# Side-chain preferences at a nanobody interface with a DUF1832 protein

A loop glutamate, held by hydrogen bonds from the nanobody's CDR2, marks this site on a DUF1832 domain-containing protein from a Gammaproteobacteria bacterium. All structures and binding changes described here are computed, not measured in the laboratory.

Target: MIPNRIRVSRHATARLTFLKSQTGLTPNILSRIAFILAIRDMRTVPKLIEDTSGQEFNAPTLFGEHQETYGLLLTKYLHETDDTEDPNTLISNLIENGLHKMGHIRSLEDVVRLNSQPKS

Starting nanobody: QVQLVESGGGLVQPGGRLRLSCAASGFTFSLYAMQWYRQSPGTERELVAAISPRGSNIDYGDSVKGRFTISRDNAKTTVYLEMNSLKPEDTATYYCSAANDFGEYWGRGTQVTVSS

A model of the two together, with the target as the first chain:
């Protein structure tokens, strides 16, 4: 289910670089947060990814010891939604969608506040 | 002071074996995923292998799968790459990398040359 490599768009890479400069967090955790923000409501997300020419992530670093959990979330998402996105870009598109929800982030505190904010 | 020091590179004949080591210091090793990358002149770095902080999640590049094995010893703060059935195409500088949610670090690399 989870591919060994996940490659995001150039725009997503630029957003991750910006978020790293503002928060001190690496693209790995920022991408995981983005993924969770996009998938948690189990509703089909729009196709936002425009290319796969940006940063590459590997699954052991991106998901650590919890890859099976992310795989289960993805399986549930596909079962409960009408999403037909290509499996090779599905995770990347979810990350892209989550990064759009992080457009207001300017500090580590803003990231912490995401857990206490209503879904938007 | 963060340090990643690779060792074990060298010249070997095709079909040979090498074991690379990367000794880590200056950070909490068990909280970091560890990776081996390689780069030949004129090419981009490519992922060779990655291992999660506790070792439960491992991945390999397609060209080395089945021939190379990554492992880690968190007590010795060291990550290893066992390289079997070496081919001339494996010739590269091999880099150790550590990454987690708060940091990313790189070693200086060790040369592996596979040539008859």
């Amino acid at each position: 289910m989870i591919p060994n490599r996940i490659r995001v768009s150039r725009h997503a890479t630029a957003r991750l670089t910006f978020l790293k400069s503002q928060t001190g967090l690496t693209p790995n955790i920022l991408s995981r947060i983005a993924f969770i923000l996009a998938i948690r409501d189990m509703r089909t997300v729009p196709k936002l990814i425009e290319d796969t020419s940006g940063q590459e992530f590997n699954a052991p670093t991106l998901f650590g010891e919890h890859q099976e959990t992310y795989g289960l979330l993805l399986t549930k998402y596909l079962h409960e939604t009408d999403d037909t996105e290509d499996p090779n870009t599905l995770i990347s598109n979810l990350i892209e969608n989550g990064l759009h929800k992080m457009g207001h982030i300017r500090s580590l505190e803003d990231v912490v506040r995401l857990n206490s904010q209503p879904k938007s | 002071q963060v340090q990643l020091v690779e060792s074990g590179g060298g010249l070997v004949q095709p079909g040979g074996r090498l074991r690379l080591s990367c000794a880590a210091s200056g950070f909490t090793f068990s909280l970091y995923a560890m990776q081996w990358y390689r780069q030949s002149p004129g090419t981009e770095r490519e992922l060779v292998a990655a291992i999660s902080p506790r070792g439960s999640n491992i991945d390999y590049g397609d060209s080395v799968k089945g021939r190379f094995t990554i492992s880690r010893d968190n007590a010795k703060t060291t990550v290893y790459l066992e390289m079997n059935s070496l081919k001339p195409e494996d010739t590269a500088t091999y880099y150790c990398s550590a990454a987690n949610d708060f940091g990313e670090y790189w070693g200086r690399g060790t040369q592996v040359t596979v040539s008859s």

Numbering is sequential along each chain. The glutamate is target E65, and CDR2 also meets target N4, R5, P60, G64 and Q67. CDR1 reaches target N58 and T61, while CDR3 lies against target L25, T26, I29 and R32. All mutations are in the binder, and each mutant is built on and compared with the running best, initially the starting nanobody.

## CDR2 and the glutamate loop

With S52->V, predicted binding goes down sharply. Binder S52 rests against target P60 and G64 and hydrogen-bonds to E65. The mutant has no reliable pose, but valine lacks the hydroxyl and may crowd the loop.

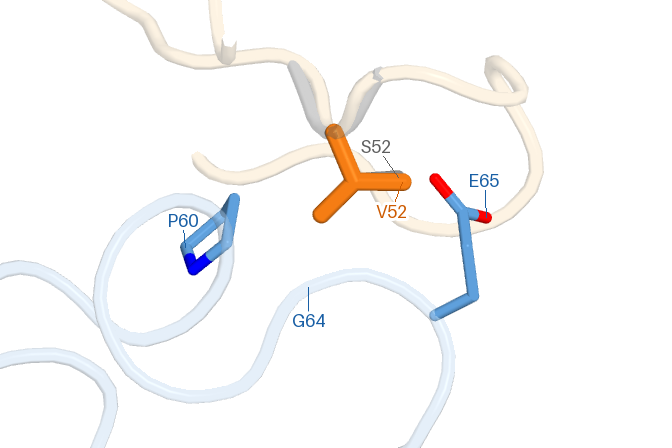
S52->V overlaid on the earlier pose, with the old side chain gray, the new one orange, and target P60, G64 and E65 blue. Here and below, any dashes link polar atoms that lie close in one sampled model; the text counts only contacts that most of the models share.

Swap in N57->F and D59->S, and the nanobody ends up a much weaker predicted binder. Phenylalanine packs against target P60, E65 and Q67 but gives up asparagine's hydrogen bonds to G64 and Q67. Serine keeps contact with target N4 but loses the salt bridge to R5. Either loss could contribute.

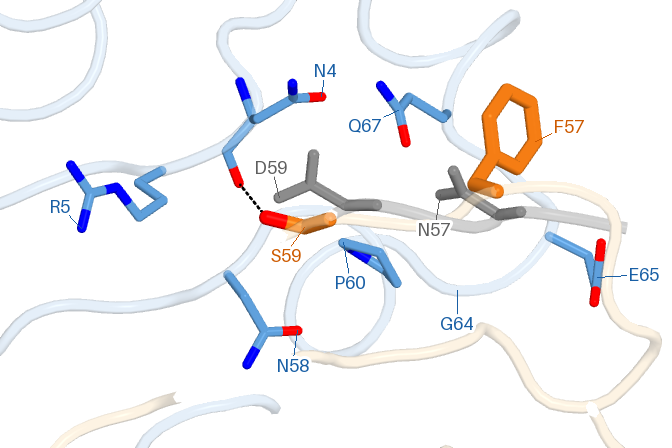
N57->F and D59->S with target N4, R5, N58, P60, G64, E65 and Q67.

Introduced into the running best, I51->L and S52->A produce a large loss in predicted binding, and the mutant cannot be placed with confidence. Binder I51 only grazes target P60. Alanine is too small to suggest crowding, so the missing hydrogen bond to target E65 is a plausible cause, although the leucine may share responsibility.

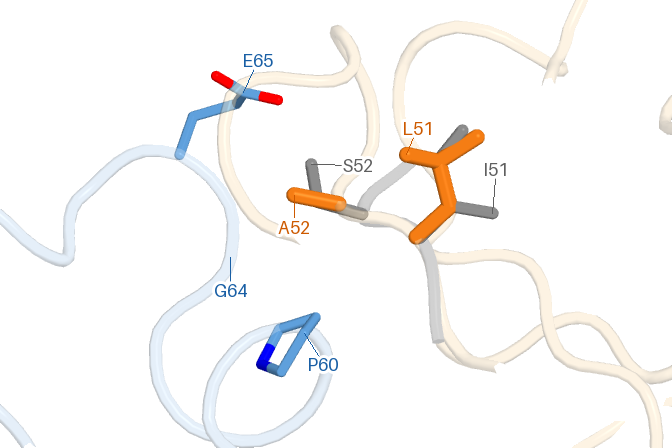
I51->L and S52->A with target P60, G64 and E65.

Introducing N57->I and D59->L is expected to lower binding greatly. No dependable complex emerges. These aliphatic side chains can supply neither the hydrogen bonds to target N4, G64 and Q67 nor a countercharge for R5.

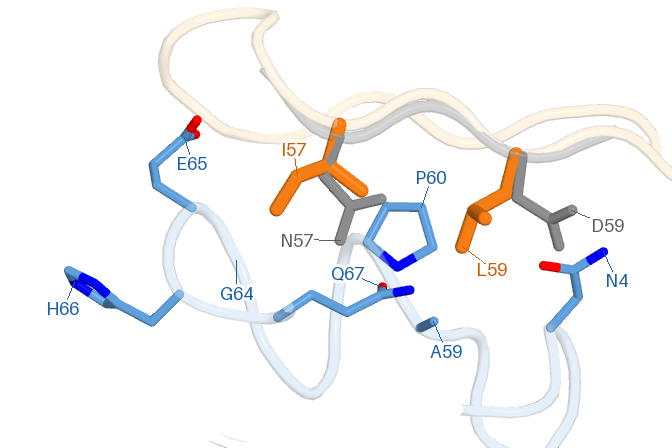
N57->I and D59->L overlaid on the earlier pose, near target N4, P60, G64, E65 and Q67.

Predicted binding after N57->Y and G103->S is better than that of the running best. Tyrosine trades asparagine's hydrogen bonds for one to the target E68 backbone, and lies against P60, E65 and Q67. Binder P53 and G55 also gain contacts with the glutamate loop, while position 103 still only brushes target T26. The contacts point to tyrosine, but its effect is not isolated. Both mutations are carried forward.

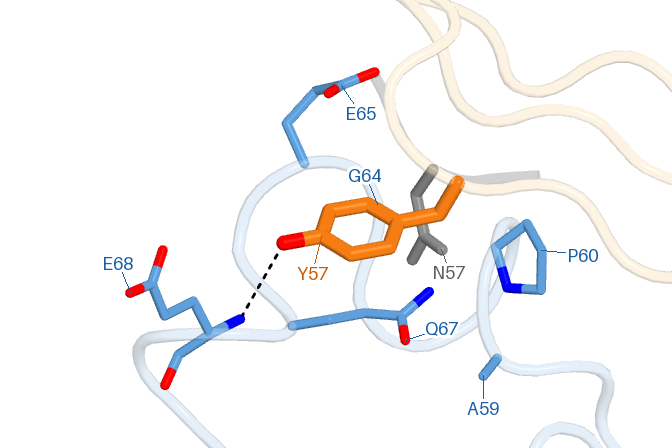
N57->Y with target A59, P60, G64, E65, Q67 and E68.

For the R54->S mutant, the computed verdict is strongly detrimental. Serine keeps arginine's contacts with target E65 and adds a hydrogen bond. However, binder G55 and S56 lose hydrogen bonds to that glutamate, and binder P53 loses its packing against target G64. Arginine may support the loop's shape as well as complement the glutamate's charge.

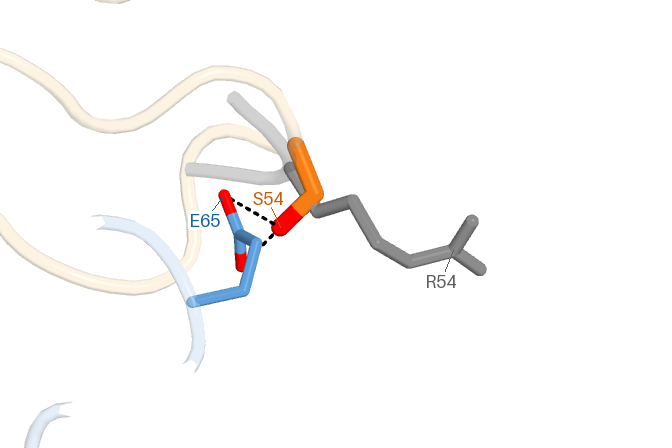
R54->S with target E65.

## CDR3 and its neighboring loops

With A33->I and N100->D, modelled binding falls steeply, leaving no credible pose. Binder A33 sits against target T61, where isoleucine may not fit. The backbone of binder N100 bonds to target T26, and a new charge there may be costly. The two effects cannot be separated.

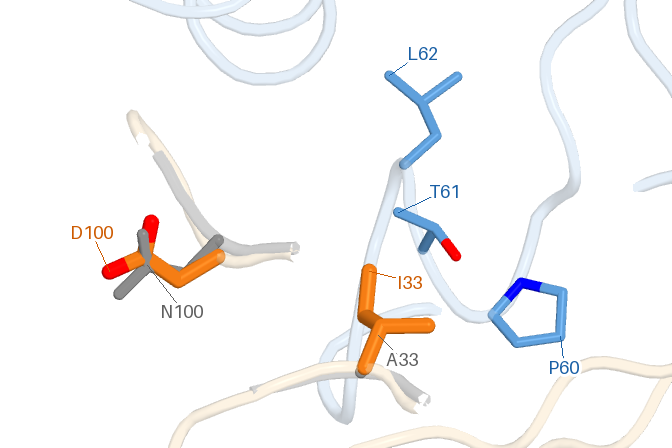
The A33->I, N100->D mutant overlaid on the earlier pose, with target P60, T61 and L62.

Swap in S56->V and D101->Q, and the predicted result is a far weaker binder with no settled placement. Valine removes the hydroxyl that bonds to target E65. Glutamine cannot reproduce the salt bridge to target R32 made by aspartate, which also contacts target T26 and I29.

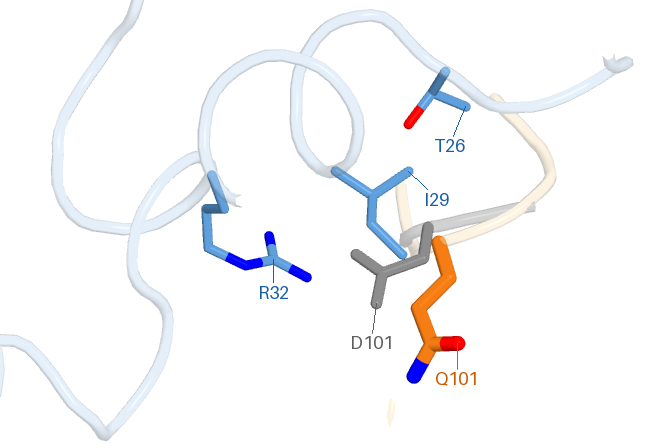
D101->Q overlaid on the earlier pose, with target T26, I29 and R32.

In the running best, I58->L and F102->E produce a loss in computed binding. Binder position 58 stays peripheral, while glutamate fails to keep phenylalanine's packing against target L25. A charge is a poor partner for leucine, making this the likelier cause.

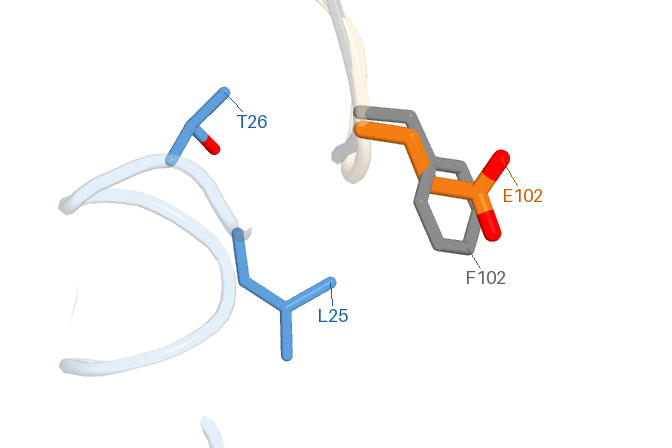
F102->E with target L25 and T26.

## The CDR2 turn and its supporting strand

Introducing P53->R is predicted to lower binding severely. Proline fits against target G64 and E65, whereas the mutant has no trustworthy pose. Despite its complementary charge, arginine may be too large for this turn.

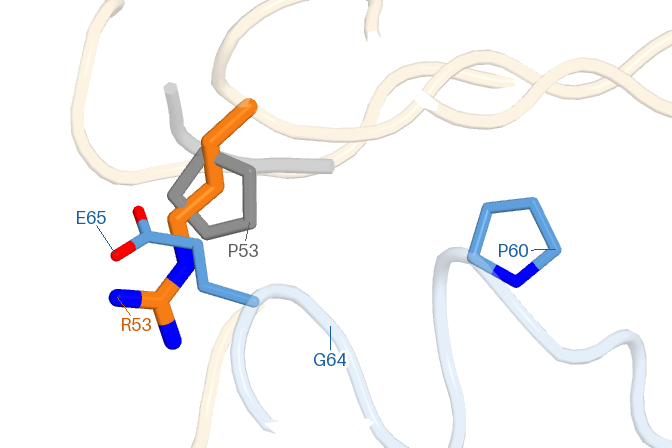
P53->R with target P60, G64 and E65.

Modelled binding after I51->V is on par with that of the running best. Both side chains make only marginal contact with target P60, so trimming a carbon changes little at the interface. Isoleucine is retained.

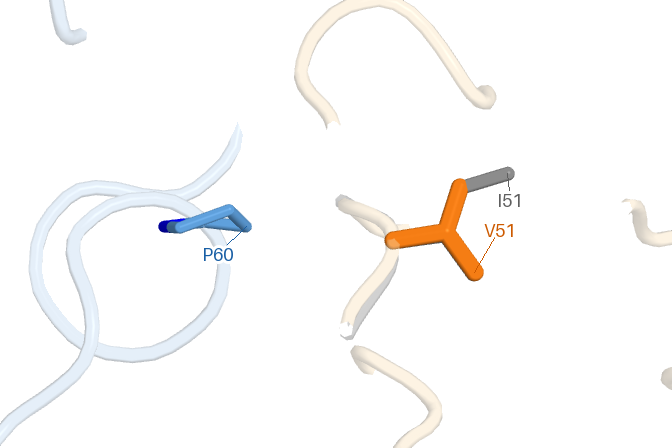
I51->V with target P60.

The prediction for S52->D is strongly detrimental, and the complex is poorly defined. Aspartate would put a negative charge beside target E65, where serine donates a hydrogen bond. Together with the valine and alanine mutants, this suggests a need for a small donor.

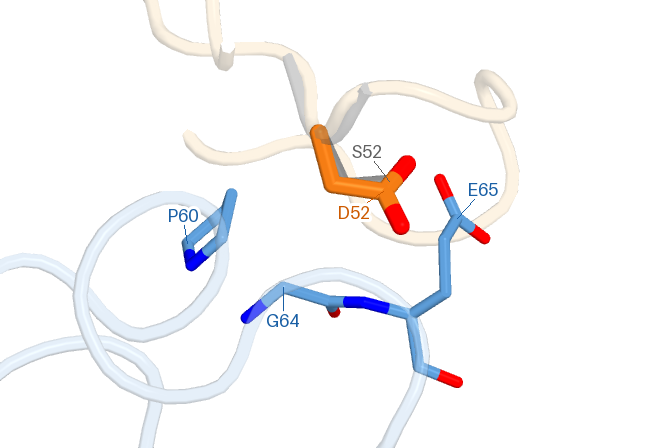
S52->D overlaid on the earlier pose, with target P60, G64 and E65.

## CDR3 beside target T26 and T61

With N100->W, predicted binding drops steeply and no reliable pose remains. Asparagine bonds to target T26 through its backbone, so that contact alone does not explain the result. The bulky indole may displace this stretch of CDR3.

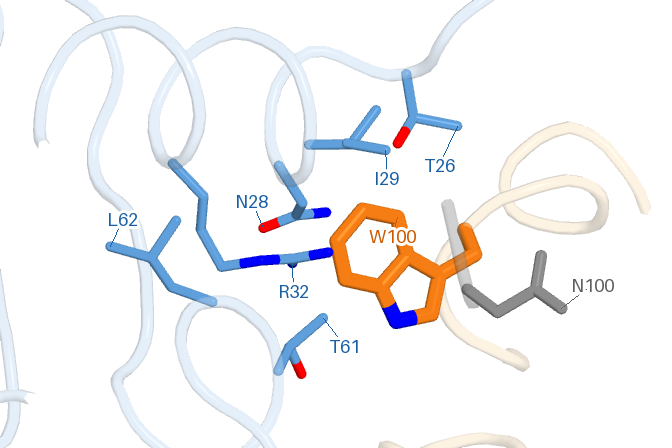
N100->W overlaid on the earlier pose, with target T26, N28, I29, R32, T61 and L62.

Swap in A99->V and the nanobody ends up a stronger binder in the prediction. Alanine scarcely reaches target T61, whereas valine packs against it, probably filling a small gap. The gain comes even though binder Y57 loses its packing against target P60. V99 is carried forward.

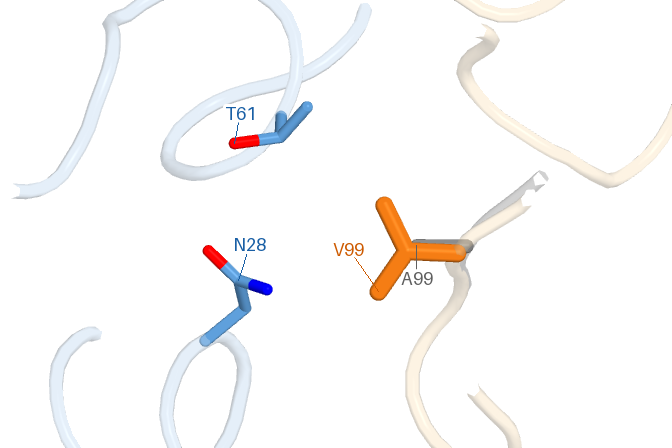
A99->V with target N28 and T61.

## Across the CDR2 and CDR3 surfaces

Added to the running best, R54->F and I58->Y reduce predicted binding. Phenylalanine preserves the contacts with target E65, and tyrosine remains peripheral. Elsewhere, target R5 loses packing from binder L47 and D59 and lies close to the like charge of binder K65, suggesting an indirect cost.

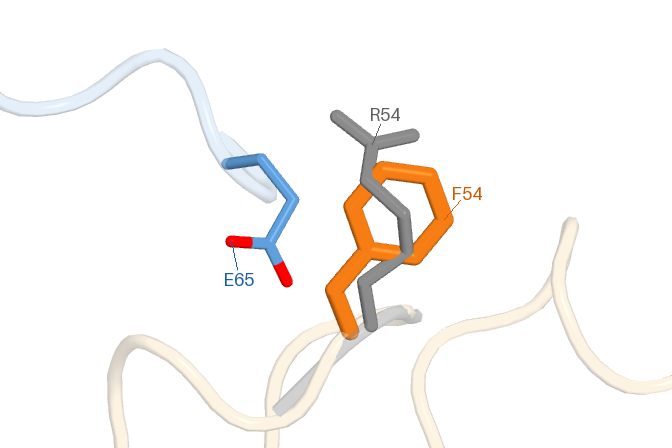
R54->F with target E65.

Introducing P53->N is expected to leave binding about the same. A backbone hydrogen bond to target E65 replaces proline's packing against G64 and E65, and binder S52 now packs against the glutamate too. These changes appear to balance, and proline is retained.

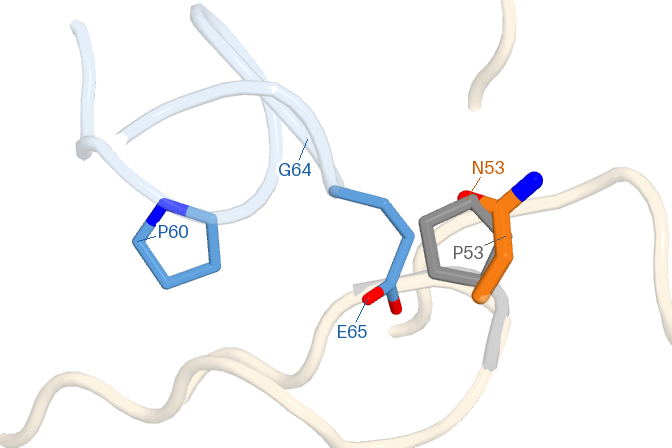
P53->N with target P60, G64 and E65.

Computed binding after Y57->S and V99->K is far worse than that of the running best, with no convincing pose. Serine lacks the ring that covers target E65 and Q67. Lysine brings a long, charged chain to valine's place against target T61. Either could be disruptive.

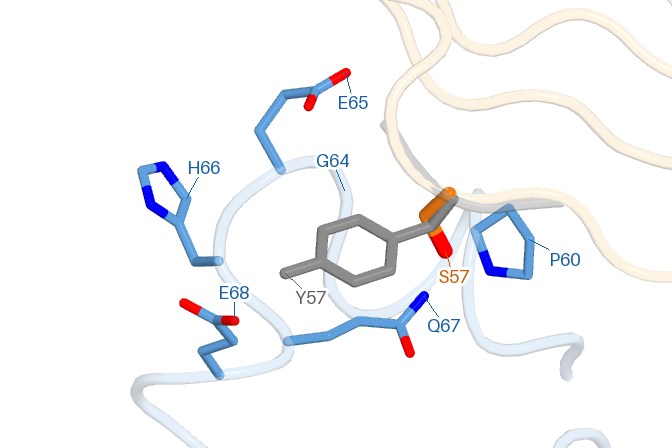
Y57->S overlaid on the earlier pose, with target P60, G64, E65, H66, Q67 and E68.

For D101->G with S103->Y, the modelled verdict is strongly detrimental, and placement is uncertain. Glycine removes the charge paired with target R32 and the side chain resting on I29, and may loosen the backbone that bonds to T26. Tyrosine adds bulk where serine only skims target T26, and may also contribute.

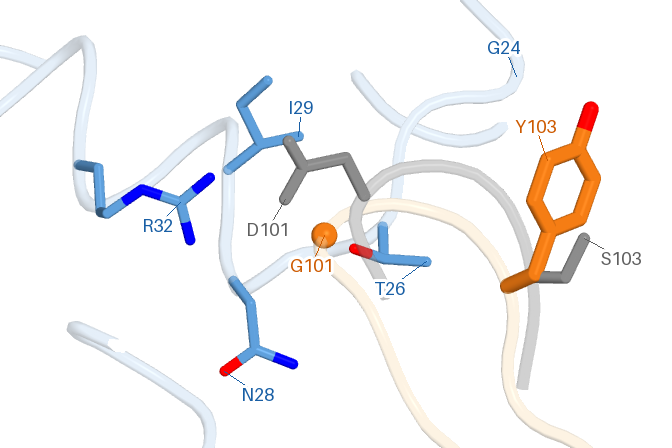
D101->G and S103->Y with target G24, T26, N28, I29 and R32.

With I58->T and V99->A, predicted binding goes down. Threonine stays at the margin, and alanine gives up the packing against target T61, although binder Y57 regains target P60. This agrees with the benefit of A99->V alone, without excluding a cost from threonine.

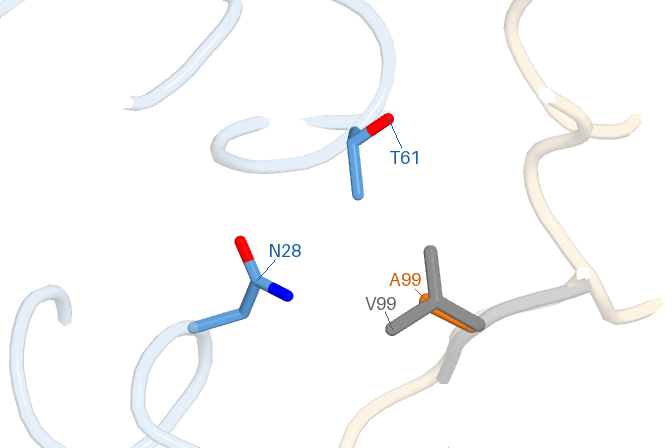
V99->A with target N28 and T61.

## The whole interface

The best design overall carries N57->Y, A99->V and G103->S. It is predicted to bind better than the starting nanobody, with moderate confidence in the modelled interface.

Final nanobody: QVQLVESGGGLVQPGGRLRLSCAASGFTFSLYAMQWYRQSPGTERELVAAISPRGSYIDYGDSVKGRFTISRDNAKTTVYLEMNSLKPEDTATYYCSAVNDFSEYWGRGTQVTVSS

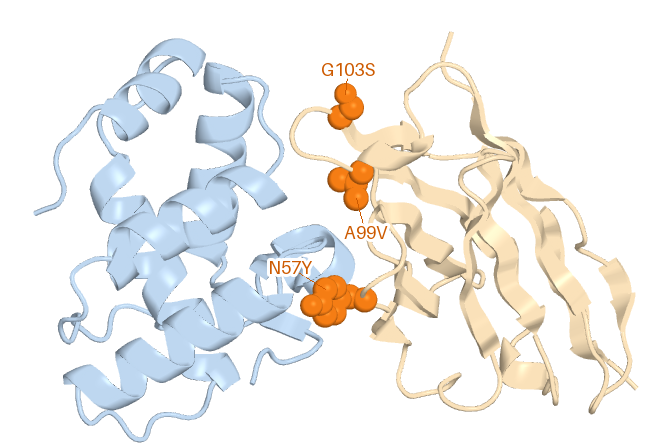
The final complex, with the target pale blue, the binder pale orange and the side chains that differ from the start as orange spheres.

Around target E65, the predictions favor a small hydrogen-bond donor at binder position 52, arginine at 54 and a turn that keeps binder G55 and S56 bonded to the glutamate. They also favor a compact hydrophobic residue, valine, at binder position 99 against target T61. Proline or asparagine serves at binder position 53, and isoleucine or valine at 51.

With less certainty, because the evidence comes from paired mutations, they favor tyrosine at binder position 57 against target E65 and Q67, aspartates at binder positions 59 and 101 opposite target R5 and R32, and phenylalanine at binder position 102 against target L25. In the binder, they disfavor replacing S52, neutralizing those aspartates, placing arginine at 53 or tryptophan at 100, and probably adding charge at 99 or 102.